Changes to a minibinder against a Salmonella enterica mobilization protein

The target was a mobilization protein from Salmonella enterica.

Target sequence: MVNGSNKTADRLAKLEEQRARINAEIQRVRAREQQQERKNETMRKVLVGAMILAKVNISEWPEDRLMAAMDAYLERE

Starting binder sequence: SSAEEIIKKIKALEKFLKFLYRAKRKQERQLRELKRELKKAKKRGTPEAKELVKALKKEIRHVKARIRDIKELIKFVKRFIKHLKAQLAAQ

Co-folded model of the target and the binder:
Amino acid sequence: MVNGSNKTADRLAKLEEQRARINAEIQRVRAREQQQERKNETMRKVLVGAMILAKVNISEWPEDRLMAAMDAYLERE
Amino acid sequence: SSAEEIIKKIKALEKFLKFLYRAKRKQERQLRELKRELKKAKKRGTPEAKELVKALKKEIRHVKARIRDIKELIKFVKRFIKHLKAQLAAQ
Repeated sequence: MVNGSNKTADRLAKLEEQRARINAEIQRVRAREQQQERKNETMRKVLVGAMILAKVNISEWPEDRLMAAMDAYLERE
Repeated sequence: SSAEEIIKKIKALEKFLKFLYRAKRKQERQLRELKRELKKAKKRGTPEAKELVKALKKEIRHVKARIRDIKELIKFVKRFIKHLKAQLAAQ
């Protein structure tokens, strides 16, 4: 809304710009948060898999597969 | 030959352990960064900033959970290395 003053219109435009920047920041953080959730899901699968294999006491510990999975998971940082 | 196989596995696990410590340090740095972002967001005090604070708190919880999981995996890998070293000593 314009009150018929250039200073009022300038203040309104600055406030709208500040609001847009905060909203973009919120959306960026929400996207990041969703990505963190997916990373945690992958990490929990690796952890559970490692514990199952260790409980079986297999001499065939799949360290290469675990390192590859962790590399892929952590490299997306 | 059997001893060689065990030694090879110990070395691979020690590499993985070093990688896990690096990963943990990286997550701890990210956590510090997020805590700084959270502090800045709290200072703004606007209604929109409350949503930013909420989103940042969620992200912090995920990173803290990830650090905890890496710590558990480190502890597990250390126990497995200890087990293999004991197996090697029995040969």

Nothing here was measured experimentally; all structures and binding effects were computed predictions.

The first design made K58R+E59D in helix 2 of the starting binder, the initial parent. K58 had rested against target E33, while E59 had packed against target R32, E33 and Q36, forming a salt bridge to R32 and a hydrogen bond to Q36. With this pair included, the binder was predicted to underperform the parent badly. No reliable pose emerged. The shorter aspartate may have lacked the reach to cover that surface, though the changes were not separated.

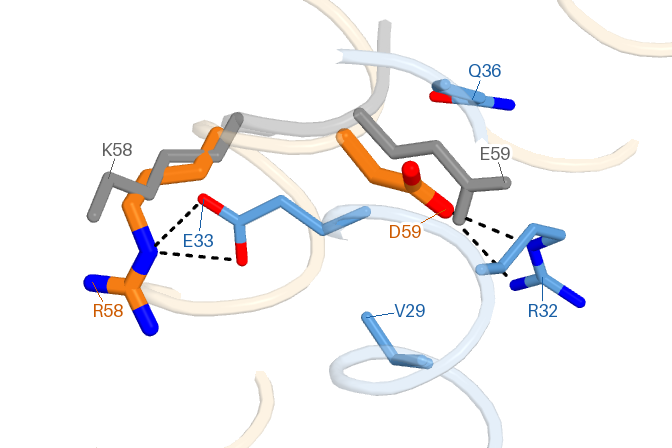
E59D and K58R beside target V29, R32, E33 and Q36, with old side chains gray, new ones orange and target residues blue. These views use one predicted model apiece and draw its polar contacts as dashes; the text counts only contacts that most of the models share.

E48F replaced a helix 2 glutamate that had formed a salt bridge with target R19 and touched I22. With this change, predicted affinity stayed about where it was, and the parent was kept. The ring lay against the same target residues, while binder K26 lost contact with target E77. Packing apparently could stand in for the charge pair.

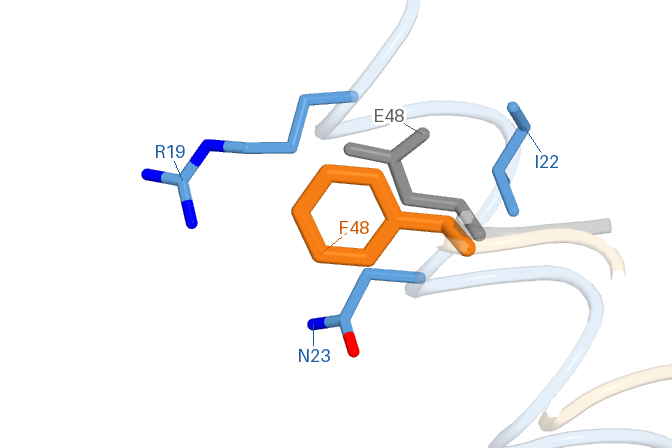
E48F near target R19, I22 and N23.

L52D+E59A+E72S ran along helix 2. L52 had touched target E25, I26 and V29, E59 had engaged target R32, E33 and Q36, and E72 had met target L47. Upon these changes, the modelled complex formed far less readily, and they were dropped. The binder could not be placed with confidence, perhaps because the smaller side chains together removed too much packing surface.

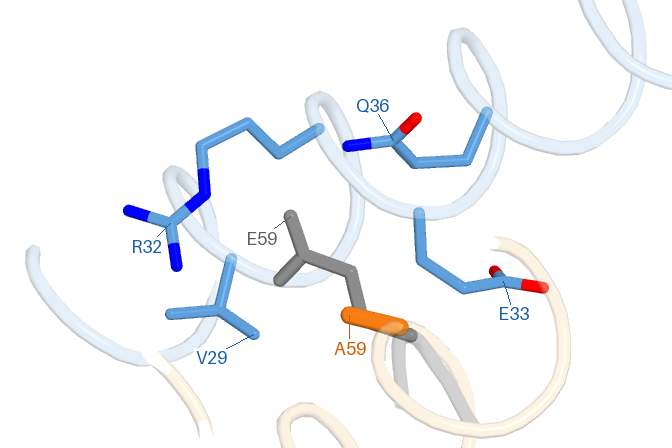
E59A laid onto the parent's pose, with target V29, R32, E33 and Q36.

F16L+E59Q changed both helices. F16, in helix 1, had packed against target L66, M67 and M70, and E59 had held its salt bridge to target R32. With the pair installed, the design was predicted to be a far inferior binder and was discarded. Its pose was uncertain. Leucine removed a ring and glutamine a charge, but neither loss could be singled out as the cause.

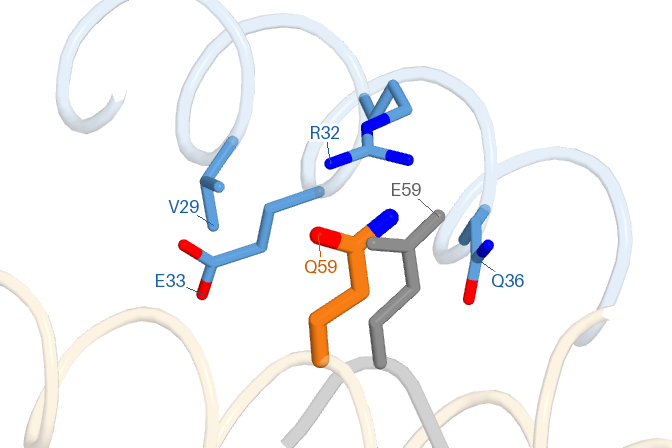
E59Q beside target V29, R32, E33 and Q36.

Next came A23I+R66D+F80Y. A23 in helix 1 had grazed target L74. In helix 2, R66 had hydrogen bonded to target Q36 and N40 and lain along K39 and N40, and F80 had touched target W61. As long as this set was included, the binder was expected to fall far behind the parent. No dependable pose was found. A short aspartate may have covered the target less well than arginine, although the other changes also remained suspects.

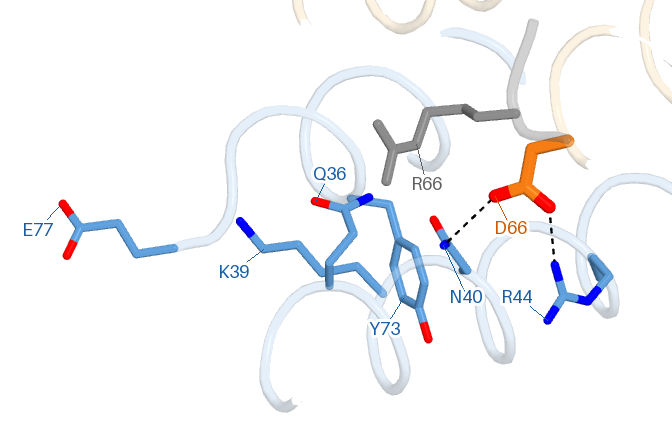
R66D with target residues including Q36, K39 and N40.

L52F+H62R+I70Y put larger side chains on helix 2. L52 had sat against target E25, I26 and V29, and I70 against target M43. H62 had packed against target E33, Q36 and E37, with a hydrogen bond to E33 and a backbone hydrogen bond to N40. With these changes, computed affinity fell sharply, and the parent stayed. Crowding was plausible, but there was no trustworthy pose in which to check it.

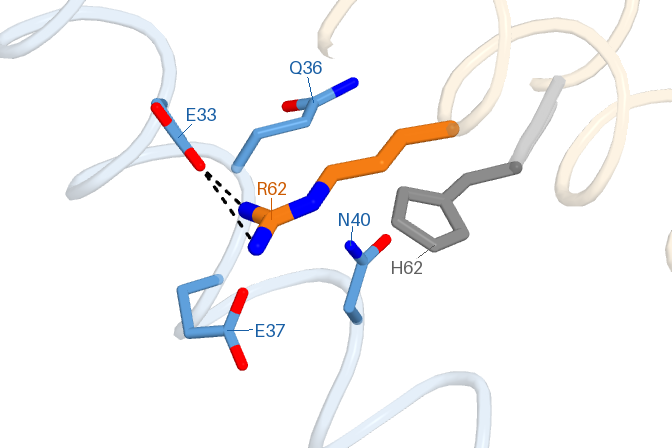
H62R among target E33, Q36, E37 and N40.

In Q30W+H62F+D69E, helix 1 residue Q30 had only brushed target Q36 and E77. H62 had hydrogen bonded to target E33, and D69, further along helix 2, had touched target M43 and L47. Upon these changes, the complex was predicted to form much less readily, so none was retained. Placement was unreliable, leaving it unclear whether the bulky tryptophan, the nonpolar ring or the longer acid was responsible.

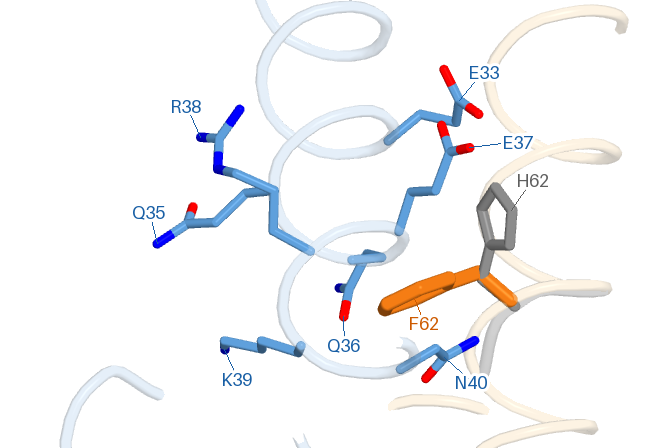
H62F laid onto the parent's pose, with target residues including E33, Q36, E37 and N40.

E48H+K58N+H62Y altered the binder's salt bridge to target R19 and the contacts that K58 and H62 had made with target E33. With this set installed, the design was predicted to be a roughly equivalent binder and was not adopted. H48 touched only target I22, and N58 gained a hydrogen bond to target E33. Y62 lost its own bond to E33 but kept the histidine's packing. Binder L52 and A55 lost target I26 and V29, respectively. Gains and losses may have cancelled.

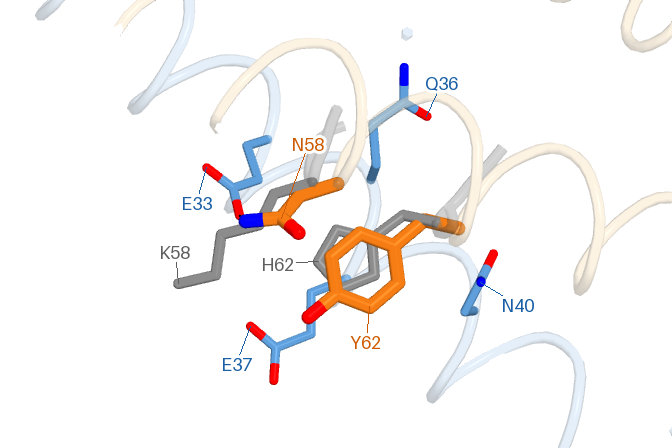
H62Y and K58N beside target E33, Q36, E37 and N40.

E48I again replaced the glutamate next to target R19 and I22. As long as it was included, the binder was expected to track the parent closely, and the parent remained. Isoleucine packed against both target residues, and binder K26 again lost target E77. As with E48F, the salt bridge appeared dispensable.

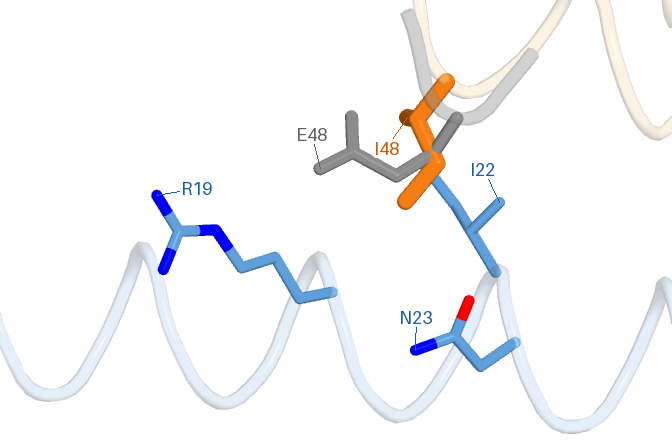
E48I near target R19, I22 and N23.

H62N changed only the histidine lying against target E33, Q36 and E37. With it, predicted affinity fell, and the change was rejected. The model gave no reliable pose. Asparagine can still form hydrogen bonds, and tyrosine had been tolerated without the bond to target E33, so reduced packing surface seemed the likelier explanation.

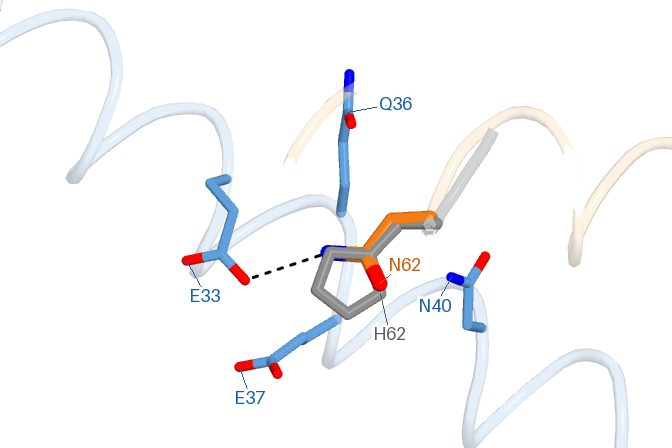
H62N among target E33, Q36, E37 and N40.

F76I replaced a ring late in helix 2 that had touched target A50, M51, A54 and W61. Upon this change, the modelled complex formed more readily, and the design became the parent. I76 contacted just target M51 and W61. The contacts alone did not explain the gain; a compact aliphatic side chain may have fitted this hydrophobic patch more comfortably.

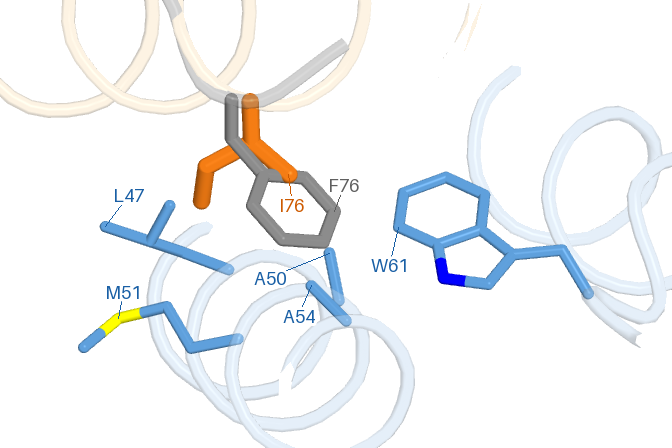
F76I with target L47, A50, M51, A54 and W61.

L34W+E37W+L56M was made on the F76I parent. In helix 1, binder L34 had grazed target R32, and binder E37 had formed a salt bridge with it. L56 in helix 2 had touched target V29. With these installed, the design was predicted to be a much poorer binder and was set aside. No convincing pose resulted, possibly because the tryptophans overfilled the space around target R32.

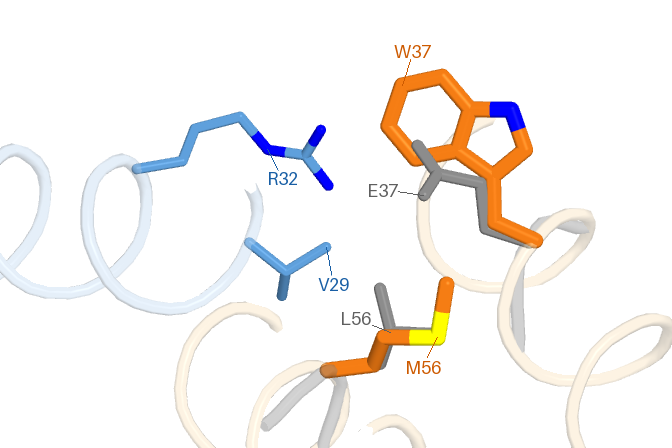
E37W and L56M laid onto the parent's pose, with target V29 and R32.

In L13Y+E51R+L56F, helix 1 residue L13 had packed against target W61. In helix 2, E51 had paired with target R30 and L56 had met target V29. As long as these changes were included, the binder was predicted to trail the parent by a wide margin. Its position was unresolved. An arginine facing target R30 may have caused repulsion, but that change was not tested alone.

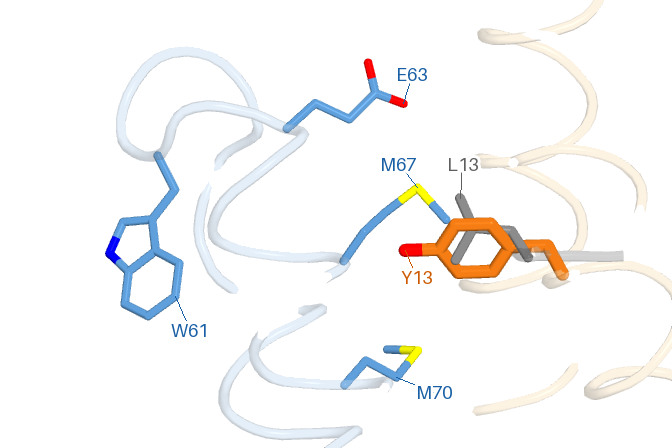
L13Y near target W61, E63, M67 and M70.

E48I+L52F+V63Q returned to helix 2. In this parent, E48 had touched target I22, L52 had packed against target E25, I26 and V29, and V63 had scarcely reached target Q36. With these changes, computed affinity dropped steeply, leaving no credible pose and the same parent. Since E48I had been tolerated earlier, the likelier causes were extra bulk at 52 or a longer, polar side chain at 63.

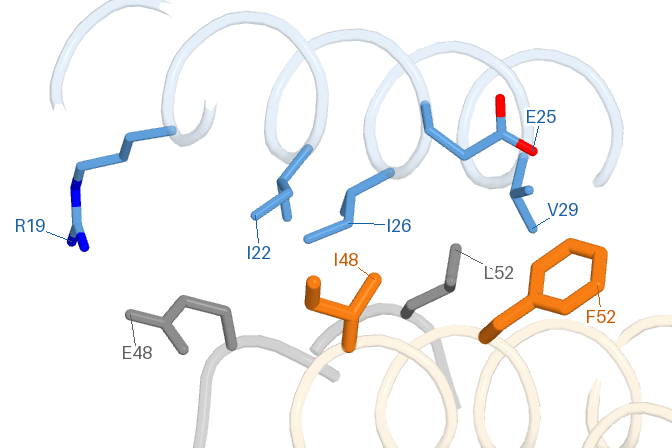
L52F and E48I with target R19, I22, E25, I26 and V29.

F19Y+E59L followed. F19 in helix 1 had touched target L74 and E75 in this parent, and E59 had retained its salt bridge to target R32 and hydrogen bond to Q36. Upon these changes, the complex was predicted to form more readily, and both joined F76I in the parent.

Y19 lay against target Y73 and L74, and L59 covered target V29, R32, E33 and Q36. Binder Q27 and H62 gained hydrogen bonds to target Q36 and E37, respectively, while binder R66 lost its bonds to Q36 and binder L52 lost target V29. Given the earlier designs with aspartate, alanine and glutamine, position 59 seemed to favor nonpolar coverage over charge. Even charged target side chains offer carbon stems for a leucine to lean on. The share owed to F19Y remained unknown.

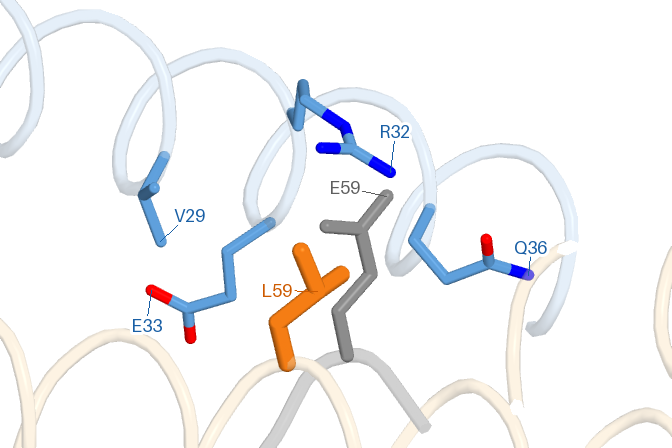
E59L beside target V29, R32, E33 and Q36.

T46L+H62L+R66M reached into the loop between the binder's helices, where T46 had brushed target I22. H62 had hydrogen bonded to target E33 and E37, and R66 had rested on target K39 and N40. With this set installed, the design was predicted to be a superior binder and became the parent.

L46 packed against target L15, Q18, R19 and I22. L62 lay on target E33, Q36 and E37 and kept the backbone hydrogen bond to N40, while M66 touched target K39, N40 and M43. In helix 1, K9, K15 and F16 gained contacts with target S59, M67 and L66, respectively. Broader nonpolar packing probably outweighed the lost hydrogen bonds, though no single change could be credited.

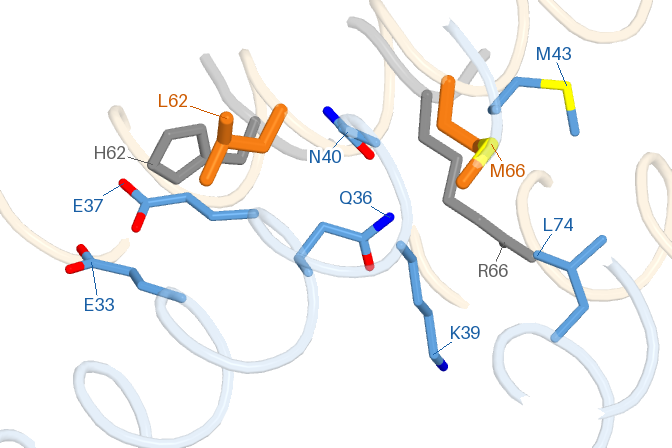
H62L and R66M with target residues including E33, Q36, E37, K39, N40 and M43.

In Y19F+R44Y+L56F, Y19 had touched target L74 and L56 target V29. Binder loop residue R44 had packed against target I22 and formed a salt bridge with E25. With these included, the binder was expected to track the parent closely, and they were not carried forward. F19 shifted to target M70, Y44 kept target I22 without the salt bridge, and F56 stayed on target V29. Binder E51 and L73 gained packing against target R30 and M43, respectively, perhaps offsetting the loss. Phenylalanine at 56 could evidently fit in this setting.

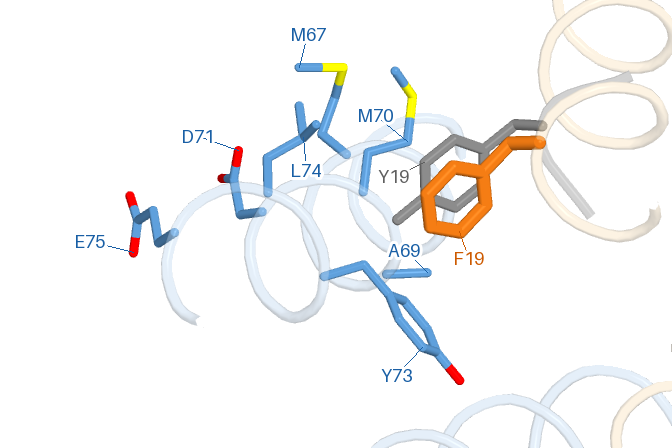
Y19F with target residues including M70, D71, Y73 and L74.

F16A removed the helix 1 ring that had packed against target L66, M67 and M70. With this change, predicted affinity stayed about where it was, and the parent was retained. Alanine reached only target L66. The contacts did not explain this tolerance, though the rest of the interface may have been enough to hold the binder in place.

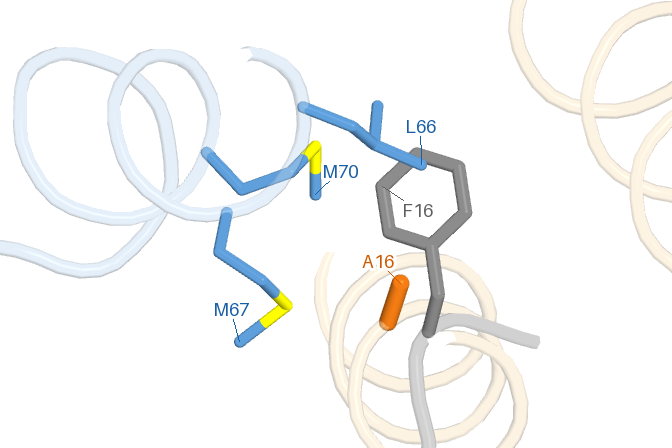
F16A near target L66, M67 and M70.

The best design overall carried F19Y+T46L+E59L+H62L+R66M+F76I. It was predicted to bind far better than the starting binder, with a confidently modelled interface.

Final binder sequence: SSAEEIIKKIKALEKFLKYLYRAKRKQERQLRELKRELKKAKKRGLPEAKELVKALKKLIRLVKAMIRDIKELIKIVKRFIKHLKAQLAAQ

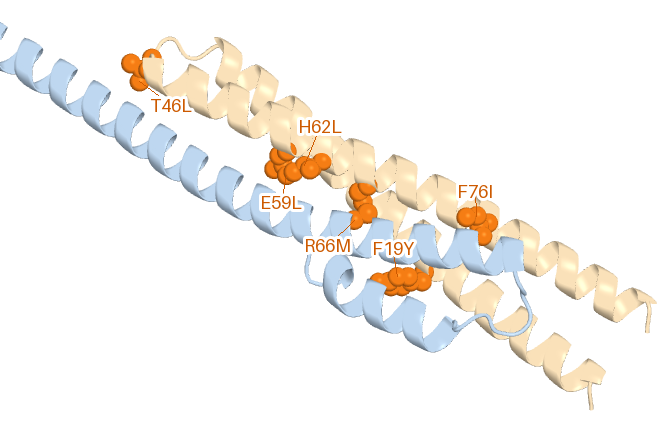
The final complex, with the target pale blue, the binder pale orange and side chains that differ from the start as orange spheres.

The predictions favored a long stripe of medium-sized nonpolar side chains on the binder's loop and helix 2, even where the target's surface was polar. Leucine at 46 covered the target near L15 and I22, leucines at 59 and 62 spanned target V29 to E37, and methionine at 66 reached target K39, N40 and M43. These arrived in combinations, so their individual value was inferred. Isoleucine at 76, against target M51, was the only gain isolated to one change. Around them, binder L52 packed against target I22, E25 and I26, binder L13 and F80 met target W61, and an aromatic residue at 19 lay near target M70 or L74. Binder E37 and E51 kept salt bridges to target R32 and R30.

The predictions were permissive at binder position 48, which accepted acidic, aliphatic and aromatic side chains, and at 16, where the final design tolerated alanine. They disfavored asparagine at 62. Less certainly, because other changes came along, they argued against aspartate, alanine or glutamine at 59, arginine or phenylalanine at 62, aspartate at 66, aspartate or phenylalanine at 52, arginine facing target R30, and tryptophans near target R32 and Q36.